The binder covers a surface of Prp, a ribosomal processing cysteine protease from Bacillota, where a hydrophobic helix face meets a strand edge, bordered by loops rich in charged residues. Structures and outcomes alike come from computed predictions, not measurements.

Target sequence: MIKITIFKDRNGYIERYKVSGHAGYGIKGKDIVCAAVSALAQTTLISLVEVCDLPENKIDYVLDEEKGVLDVTLSKTIDISIRTKTEIVLKTLEVGIKSILEGYPEYITLKYREV

Starting antibody Fv: VH: QITLKESGPTLVKPTQTLTLTCTVSGFSVTNRQINWIRQPPGKALEWLGVIWLMDLKRYNAAFMSRLTITKDNSKNQVVLTMNNMDPVDTATYYCARITLVGSEISKYYWGQGTLVTVSS VL: DIQMTQSPSSLSASVGDRVTITCKASQDVVSDLAWYQQKPGKAPKLLIYDATNRLTGVPDRFSGSGYGTDFTFTISSLQPEDIATYFCQQYGFRSETFGQGTKLEIK

Co-folded model of the target and the binder:
Amino acid sequence: MIKITIFKDRNGYIERYKVSGHAGYGIKGKDIVCAAVSALAQTTLISLVEVCDLPENKIDYVLDEEKGVLDVTLSKTIDISIRTKTEIVLKTLEVGIKSILEGYPEYITLKYREV
Amino acid sequence: QITLKESGPTLVKPTQTLTLTCTVSGFSVTNRQINWIRQPPGKALEWLGVIWLMDLKRYNAAFMSRLTITKDNSKNQVVLTMNNMDPVDTATYYCARITLVGSEISKYYWGQGTLVTVSS
Amino acid sequence: DIQMTQSPSSLSASVGDRVTITCKASQDVVSDLAWYQQKPGKAPKLLIYDATNRLTGVPDRFSGSGYGTDFTFTISSLQPEDIATYFCQQYGFRSETFGQGTKLEIK
């Protein structure tokens, strides 16, 4: 079971996302879902920096490919011109995860937490 | 315990290439961003560049034509290469993990620095 | 690039004095400003992040204030061990920049 947690602040902005449990490739159907989630989650992280110009030192991430963990936290304070872009990218991640969940509900879960 | 340690030559001649190695203990360089920062004697700190996820890199525009940052994951090291050294490049060079976000700000770590002198 | 202008460039004060150092950004960095202490021959030590937040273990006499472009670092009662150079750093944009520093000495 691949677990995705999206953490929103009191204003509804996404400040953190965590993906875990996508280790154990070779299970039929799970390999495709693991690959899709991994590509989406890592592309989101890269895009926050390379597309949105969020400074690398204002983002913290943990990537453990053996355990299948990606945990990404953004700074609580972000310039409005950057935040407009990062919110689009993070909402795109949310849309993508929901689309995968709709097609493969037995392989992933999506939870929300408030920060 | 997390440590970063810079190593390499302390003296280079003008036009030579500088290669410095940051050896990391306590975390994997594949999992975190590592910055290179320098400080000329008596002057401000200058950010040189960063290497992070999937060996993605960003360099200070003032140095990007001469600067390469790479990782050696098997040795848990980050390597700075700077071509065409000049006496104005004399500085203490630091590698650092600097993350100014989240609840654990104590995750900020600098190496002790290594002084590199560029002279004839 | 965002320029960080620090004042004064040097300062001499007595033990027990209140010390104030300012940092001005050339554009709005909100609260993305850090203050570092650097002693001769040592790496910088982070004291304050997000303009006002003191790191765990940093003495209460160190404080920061400000928002936007104008930032202040204060030592409420100078101690002999506070002899150092102090730097500000902006990190709100990908062109991370440091102030030129303020050298603090004891009279």

Numbering is sequential along each chain. Binder residues are marked heavy or light, and all others belong to the target. Each round is compared with the template, the best design so far.

## Round 1: heavy W52S

Heavy W52 rests against L45, I46, V49 and Y61. How does heavy W52S affect recognition of the target?

Predicted recognition suffers greatly, and the template stays. The variant cannot be placed reliably, but serine is probably too small to cover this hydrophobic patch.

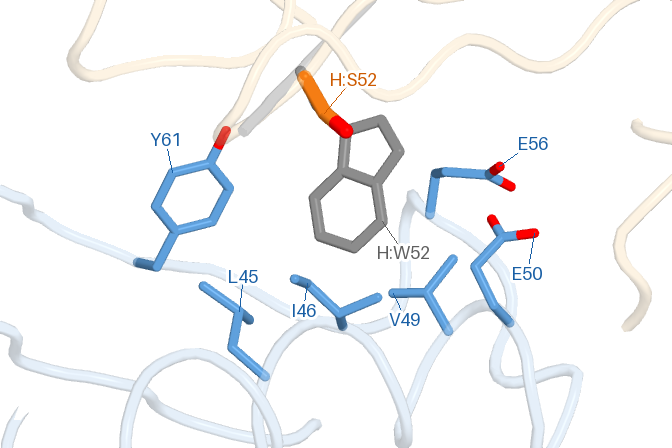
Heavy W52S, with the old side chain gray, the new one orange, and target L45, I46, V49 and Y61 blue. The close-ups each come from a single predicted structure, whose polar contacts are dashed; the text goes by what most predictions agree on, which may be fewer bonds.

## Round 2: heavy L53F

Heavy L53 touches L45, I46 and Y61, and its backbone hydrogen-bonds to Y61. Should heavy L53F bind better or worse than the template?

Better; predicted binding improves, and this becomes the template. Phenylalanine keeps those contacts and adds Q42, although heavy W52 loses I46. The larger ring likely fills the space between helix and strand more completely.

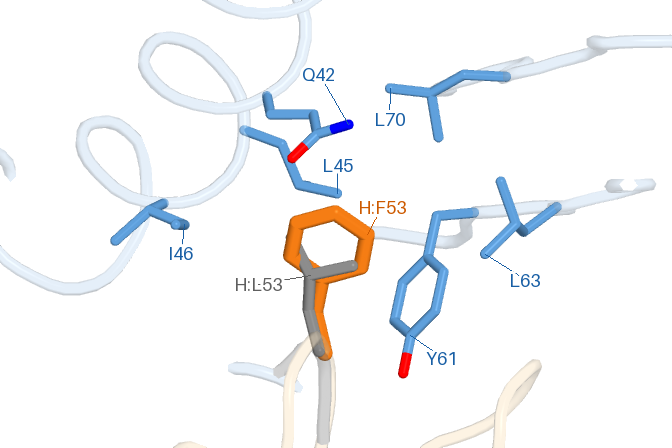
Heavy L53F among target Q42, L45, I46 and Y61.

## Round 3: heavy W52R+T99M+L100S + light G92M

Heavy W52 meets L45, V49 and E56, heavy T99 touches D60, and heavy L100 pairs backbones with N57. Light G92 grazes P55, K58 and I82. Is this combination an upgrade?

No, a large predicted downgrade, and it is dropped. No dependable pose emerges. Losing tryptophan is a plausible cause, given round 1, but no mutation is isolated here.

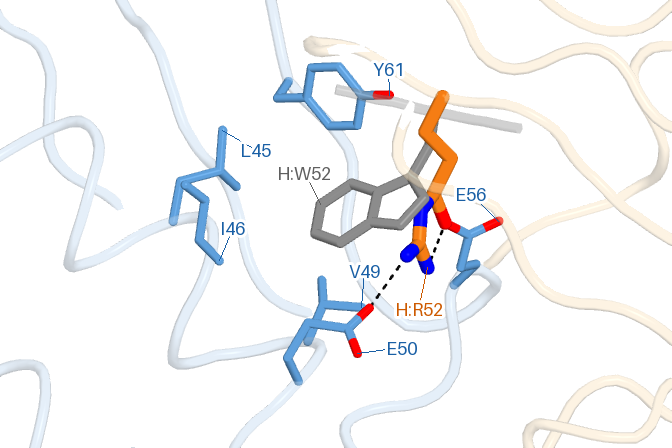
Heavy W52R beside target L45, V49 and E56.

## Round 4: light D32Y

Light D32 forms a salt bridge with K58 and a hydrogen bond with T77. Is light D32Y favourable or unfavourable for binding?

Favourable, as modelled, and it is carried forward. Tyrosine lies against P55 and hydrogen-bonds to the D79 backbone, while several heavy-chain contacts rearrange. Covering the proline with a ring may outweigh the lost salt bridge.

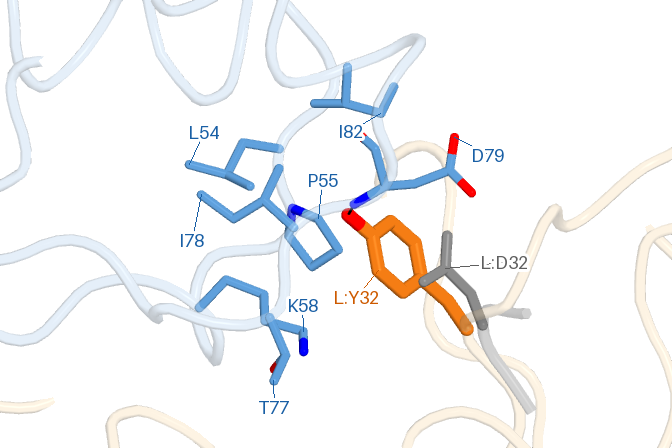
Light D32Y near target P55, K58, T77 and D79, with the old binder laid onto the new pose.

## Round 5: light D50T+N53L

Light D50 pairs with the charge of K58 and hydrogen-bonds to T77, which light N53 only brushes. What do these mutations do to recognition?

Computed recognition suffers, so neither is kept. Threonine holds T77 but loses the salt bridge, and leucine stays peripheral. The missing charge is the likeliest cause, though the mutations are not separated.

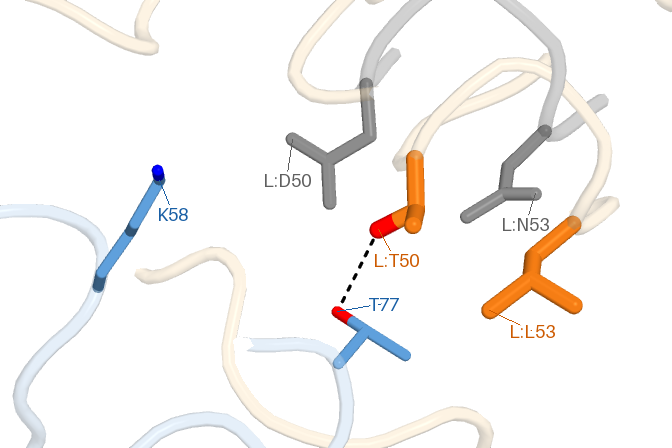
Light D50T+N53L beside target K58 and T77.

## Round 6: heavy F53H

Heavy F53 nestles among Q42, L45, I46, Y61, L63 and L70. Would heavy F53H bind better or worse?

Worse; expected binding drops, and phenylalanine stays. Histidine keeps L45 and Y61 and hydrogen-bonds to Q42, but gives up I46, L63 and L70. A smaller, polar ring seems poorly suited to this mostly hydrophobic pocket.

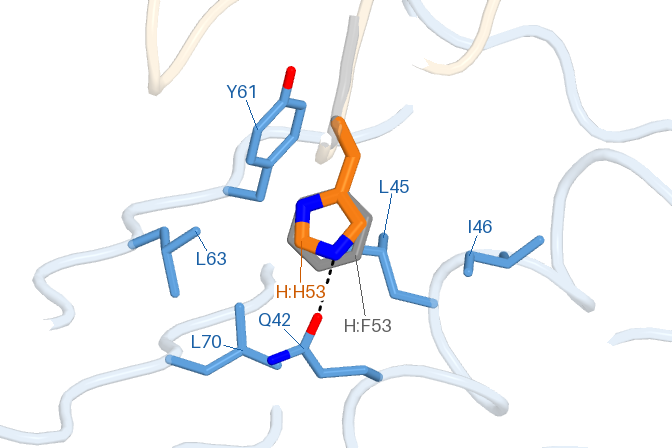
Heavy F53H among target Q42, L45, I46, Y61, L63 and L70.

## Round 7: light V30S

Light V30 leans against D79. Is light V30S an upgrade?

No, a predicted downgrade, leaving the template unchanged. Serine hydrogen-bonds to D79, but packing is lost between light Y67 and D79 and between light Y91 and P55. The new bond probably cannot replace valine's nonpolar bulk.

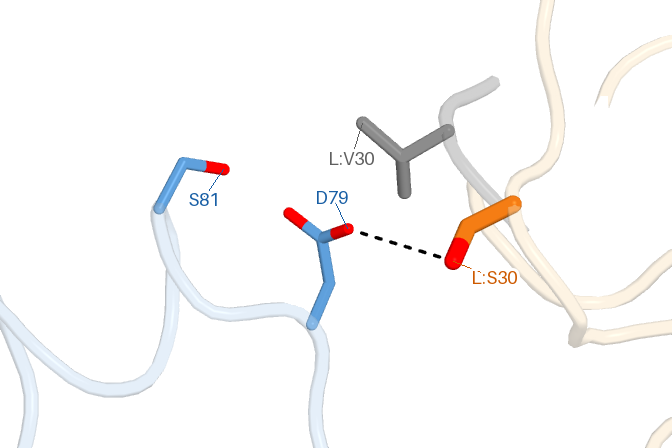
Light V30S beside target D79 and S81.

## Round 8: heavy I98F + light D50I

Heavy I98 skims N57, while light D50 engages K58 and T77. Is this pair of mutations favourable or unfavourable?

Strongly unfavourable in the prediction, and both are discarded. Phenylalanine settles against N57, but isoleucine finds no lasting contact, and heavy L100 loses its bond to S75. As in round 5, removing the partner of K58 is suspect, although the bulky ring may contribute.

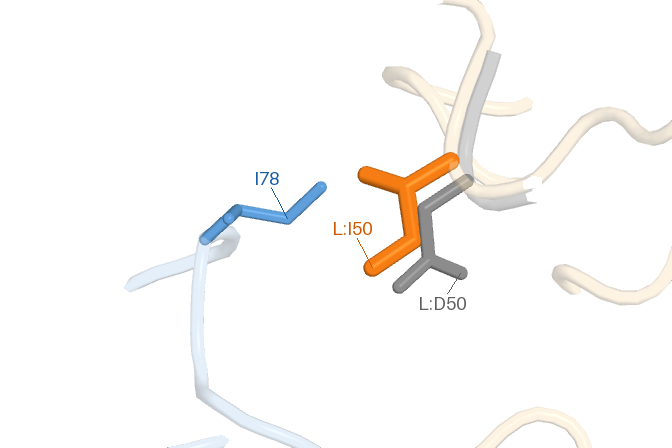
Light D50I near target I78, with the old binder laid onto the new pose.

## Round 9: heavy W52K+R58K

Heavy W52 covers L45, V49 and E56, and heavy R58 forms a salt bridge with E56. How does recognition respond to lysine at both positions?

Modelled recognition suffers badly, and the template stands. Heavy K52 pairs with E50 and touches E56 but leaves L45 and V49, while heavy K58 makes no stable contact. A new charge pair apparently cannot repay the combined losses.

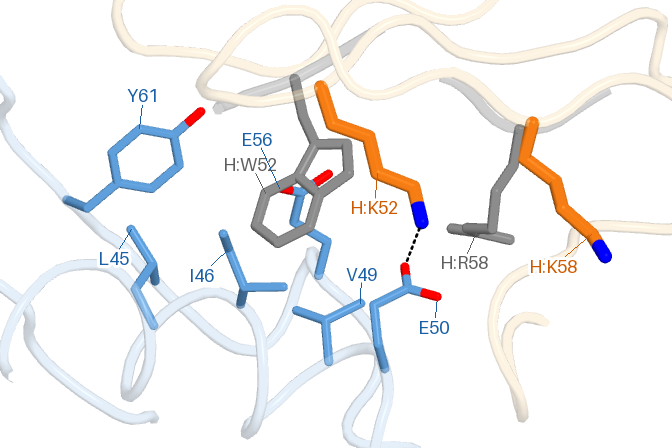
Heavy W52K+R58K facing target L45, V49, E50 and E56.

## Round 10: heavy M54R+S103D

Heavy M54 scarcely reaches Q42, L63 and E65, and heavy S103 has no consistent partner. Should this variant bind better or worse?

Better; predicted binding improves, and both mutations join the template. Heavy R54 forms a salt bridge with E65 and heavy D103 with K76, while light R94 loses its bridge to D53. Matching charges at underused positions probably helps, though the credit cannot be divided.

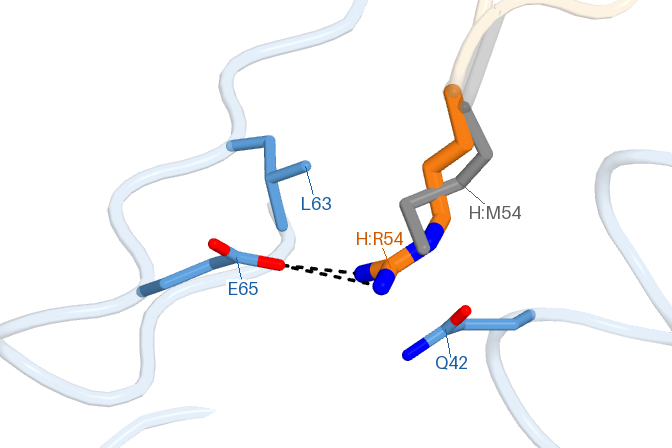
Heavy M54R beside target Q42, L63 and E65.

## Round 11: heavy I98N

Heavy I98 makes only glancing contact with N57. Is heavy I98N an upgrade?

No, more of a predicted sidegrade, and it is not adopted. Asparagine is just as marginal against N57, and light R94 regains its bridge to D53. Neither side chain seems to contribute much directly.

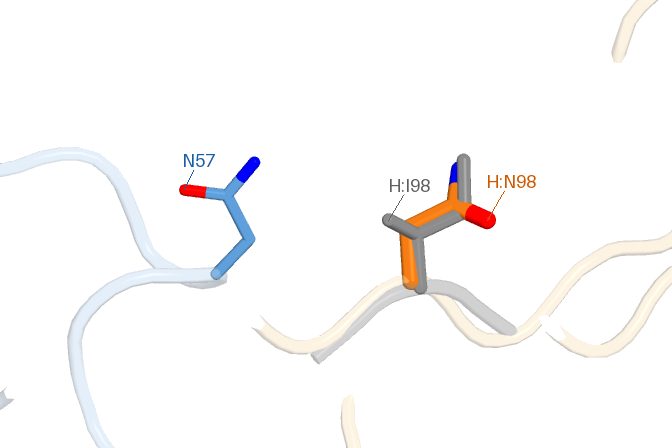
Heavy I98N near target N57.

## Round 12: light Y32F

Light Y32 contacts P55, K58, D79 and I82 and hydrogen-bonds to the D79 backbone. Is light Y32F favourable or unfavourable?

Neither; the prediction looks neutral, and tyrosine stays. Phenylalanine retains P55 and I82 without the hydrogen bond, suggesting that the ring matters more than its hydroxyl.

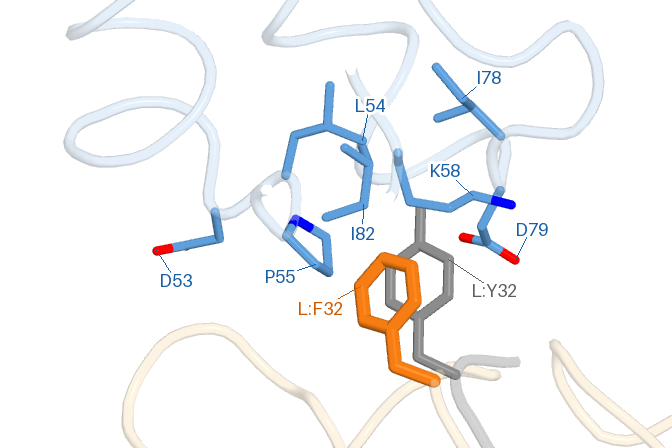
Light Y32F among target P55, K58, D79 and I82.

## Round 13: heavy R32F+L56R + light V30I+Y32H

Heavy R32 forms a salt bridge with D60, and heavy L56 touches I46. Light V30 meets D79, and light Y32 spans P55, K58, D79 and I82. How do these mutations affect recognition?

Predicted recognition improves, giving a new template. Heavy R56 keeps I46 and adds a salt bridge to E50, while light I30 reaches both D79 and I82. Heavy F32 merely grazes Y61, and light H32 keeps only P55. The gains plausibly outweigh the losses, but no mutation is tested alone.

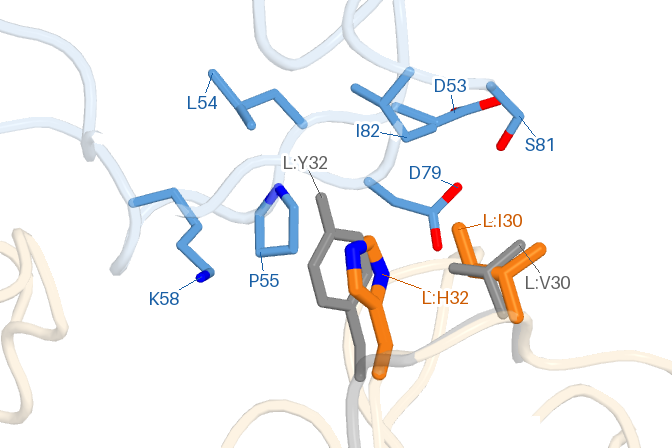
Light V30I+Y32H near target P55, K58, D79 and I82.

## Round 14: heavy R54N

Heavy R54 lies along Q42 and L63, hydrogen-bonds to Q42 and pairs with E65. Would heavy R54N bind better or worse?

Worse; computed binding drops, so arginine remains. Asparagine preserves only the bond to Q42, which suggests that arginine's length and charge matter here.

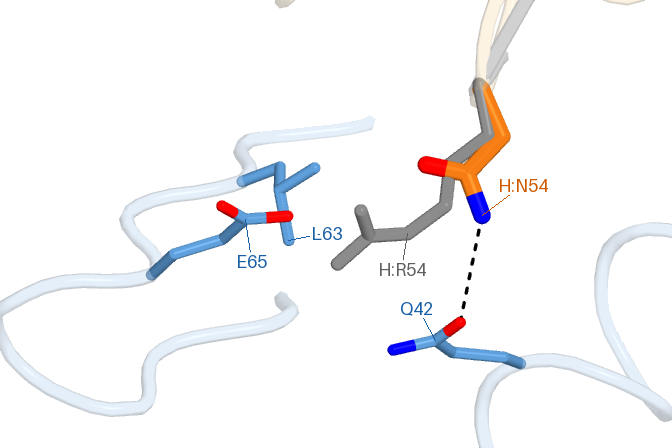
Heavy R54N beside target Q42, L63 and E65.

## Round 15: light G92N

Light G92 sits at the fringe of D53 and P55. Is light G92N an upgrade?

No, a sidegrade as modelled, and glycine stays. Asparagine makes no persistent contact with the target, so it probably has little to add.

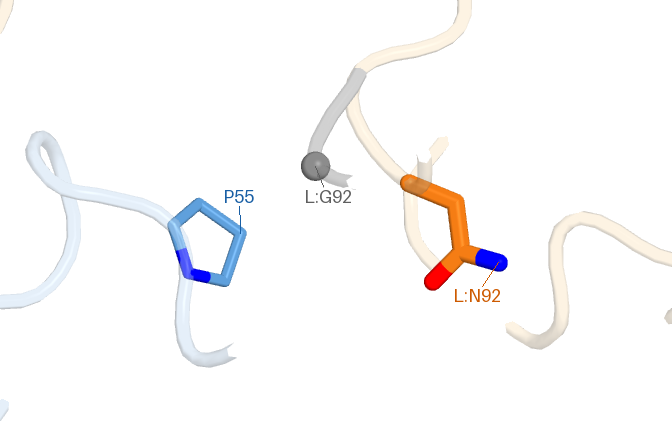
Light G92N near target P55.

## Round 16: light S31N

Light S31 hydrogen-bonds to D79 through both backbone and side chain. Is light S31N favourable or unfavourable?

Neither; it is predicted to be neutral, and the template is retained. Asparagine hardly reaches D79, and the contacts do not explain why losing those bonds costs so little.

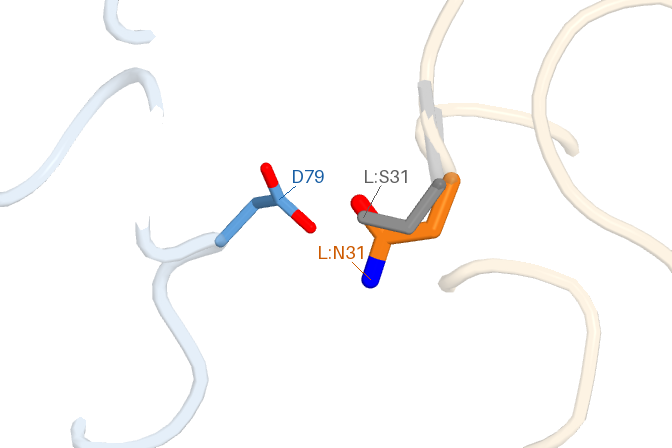
Light S31N beside target D79.

## The resulting design

The best design is the template from round 13, predicted to bind far better than the start. It carries heavy R32F+L53F+M54R+L56R+S103D and light V30I+D32H.

Final sequence: VH: QITLKESGPTLVKPTQTLTLTCTVSGFSVTNFQINWIRQPPGKALEWLGVIWFRDRKRYNAAFMSRLTITKDNSKNQVVLTMNNMDPVDTATYYCARITLVGDEISKYYWGQGTLVTVSS VL: DIQMTQSPSSLSASVGDRVTITCKASQDVISHLAWYQQKPGKAPKLLIYDATNRLTGVPDRFSGSGYGTDFTFTISSLQPEDIATYFCQQYGFRSETFGQGTKLEIK

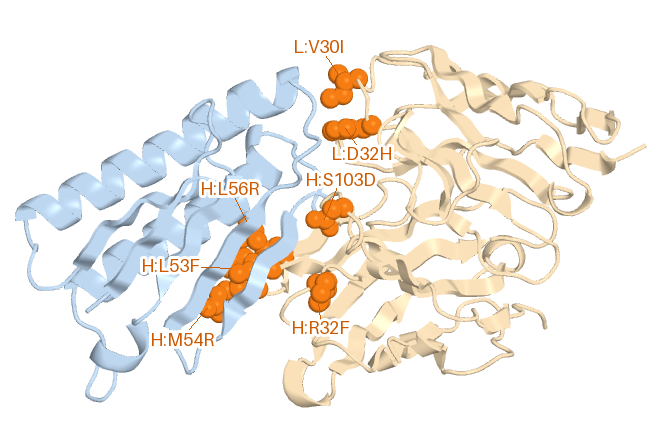
The whole final complex, with the target pale blue, the binder pale orange and side chains that differ from the start as orange spheres.

## What Prp wants from a binder

The predictions favour large aromatics over the patch around L45, I46, V49 and Y61: tryptophan at heavy 52 and phenylalanine at heavy 53. Around this core they favour complementary charges, with arginine at heavy 54 facing E65. Arginines at heavy 56 and 58, facing E50 and E56, and aspartate at light 50, facing K58, fit the same pattern, though their evidence comes from combined mutations. Near P55, D79 and I82, the preference is for a ring at light 32 and a branched hydrophobic residue at light 30.

The changes to avoid are small or charged residues at heavy 52, a polar ring at heavy 53, asparagine in place of arginine at heavy 54, serine at light 30 and, probably, loss of the charge at light 50. Asparagine at heavy 98, light 31 or light 92 makes little predicted difference. On this surface, a new polar contact generally does not appear to compensate for lost hydrophobic packing.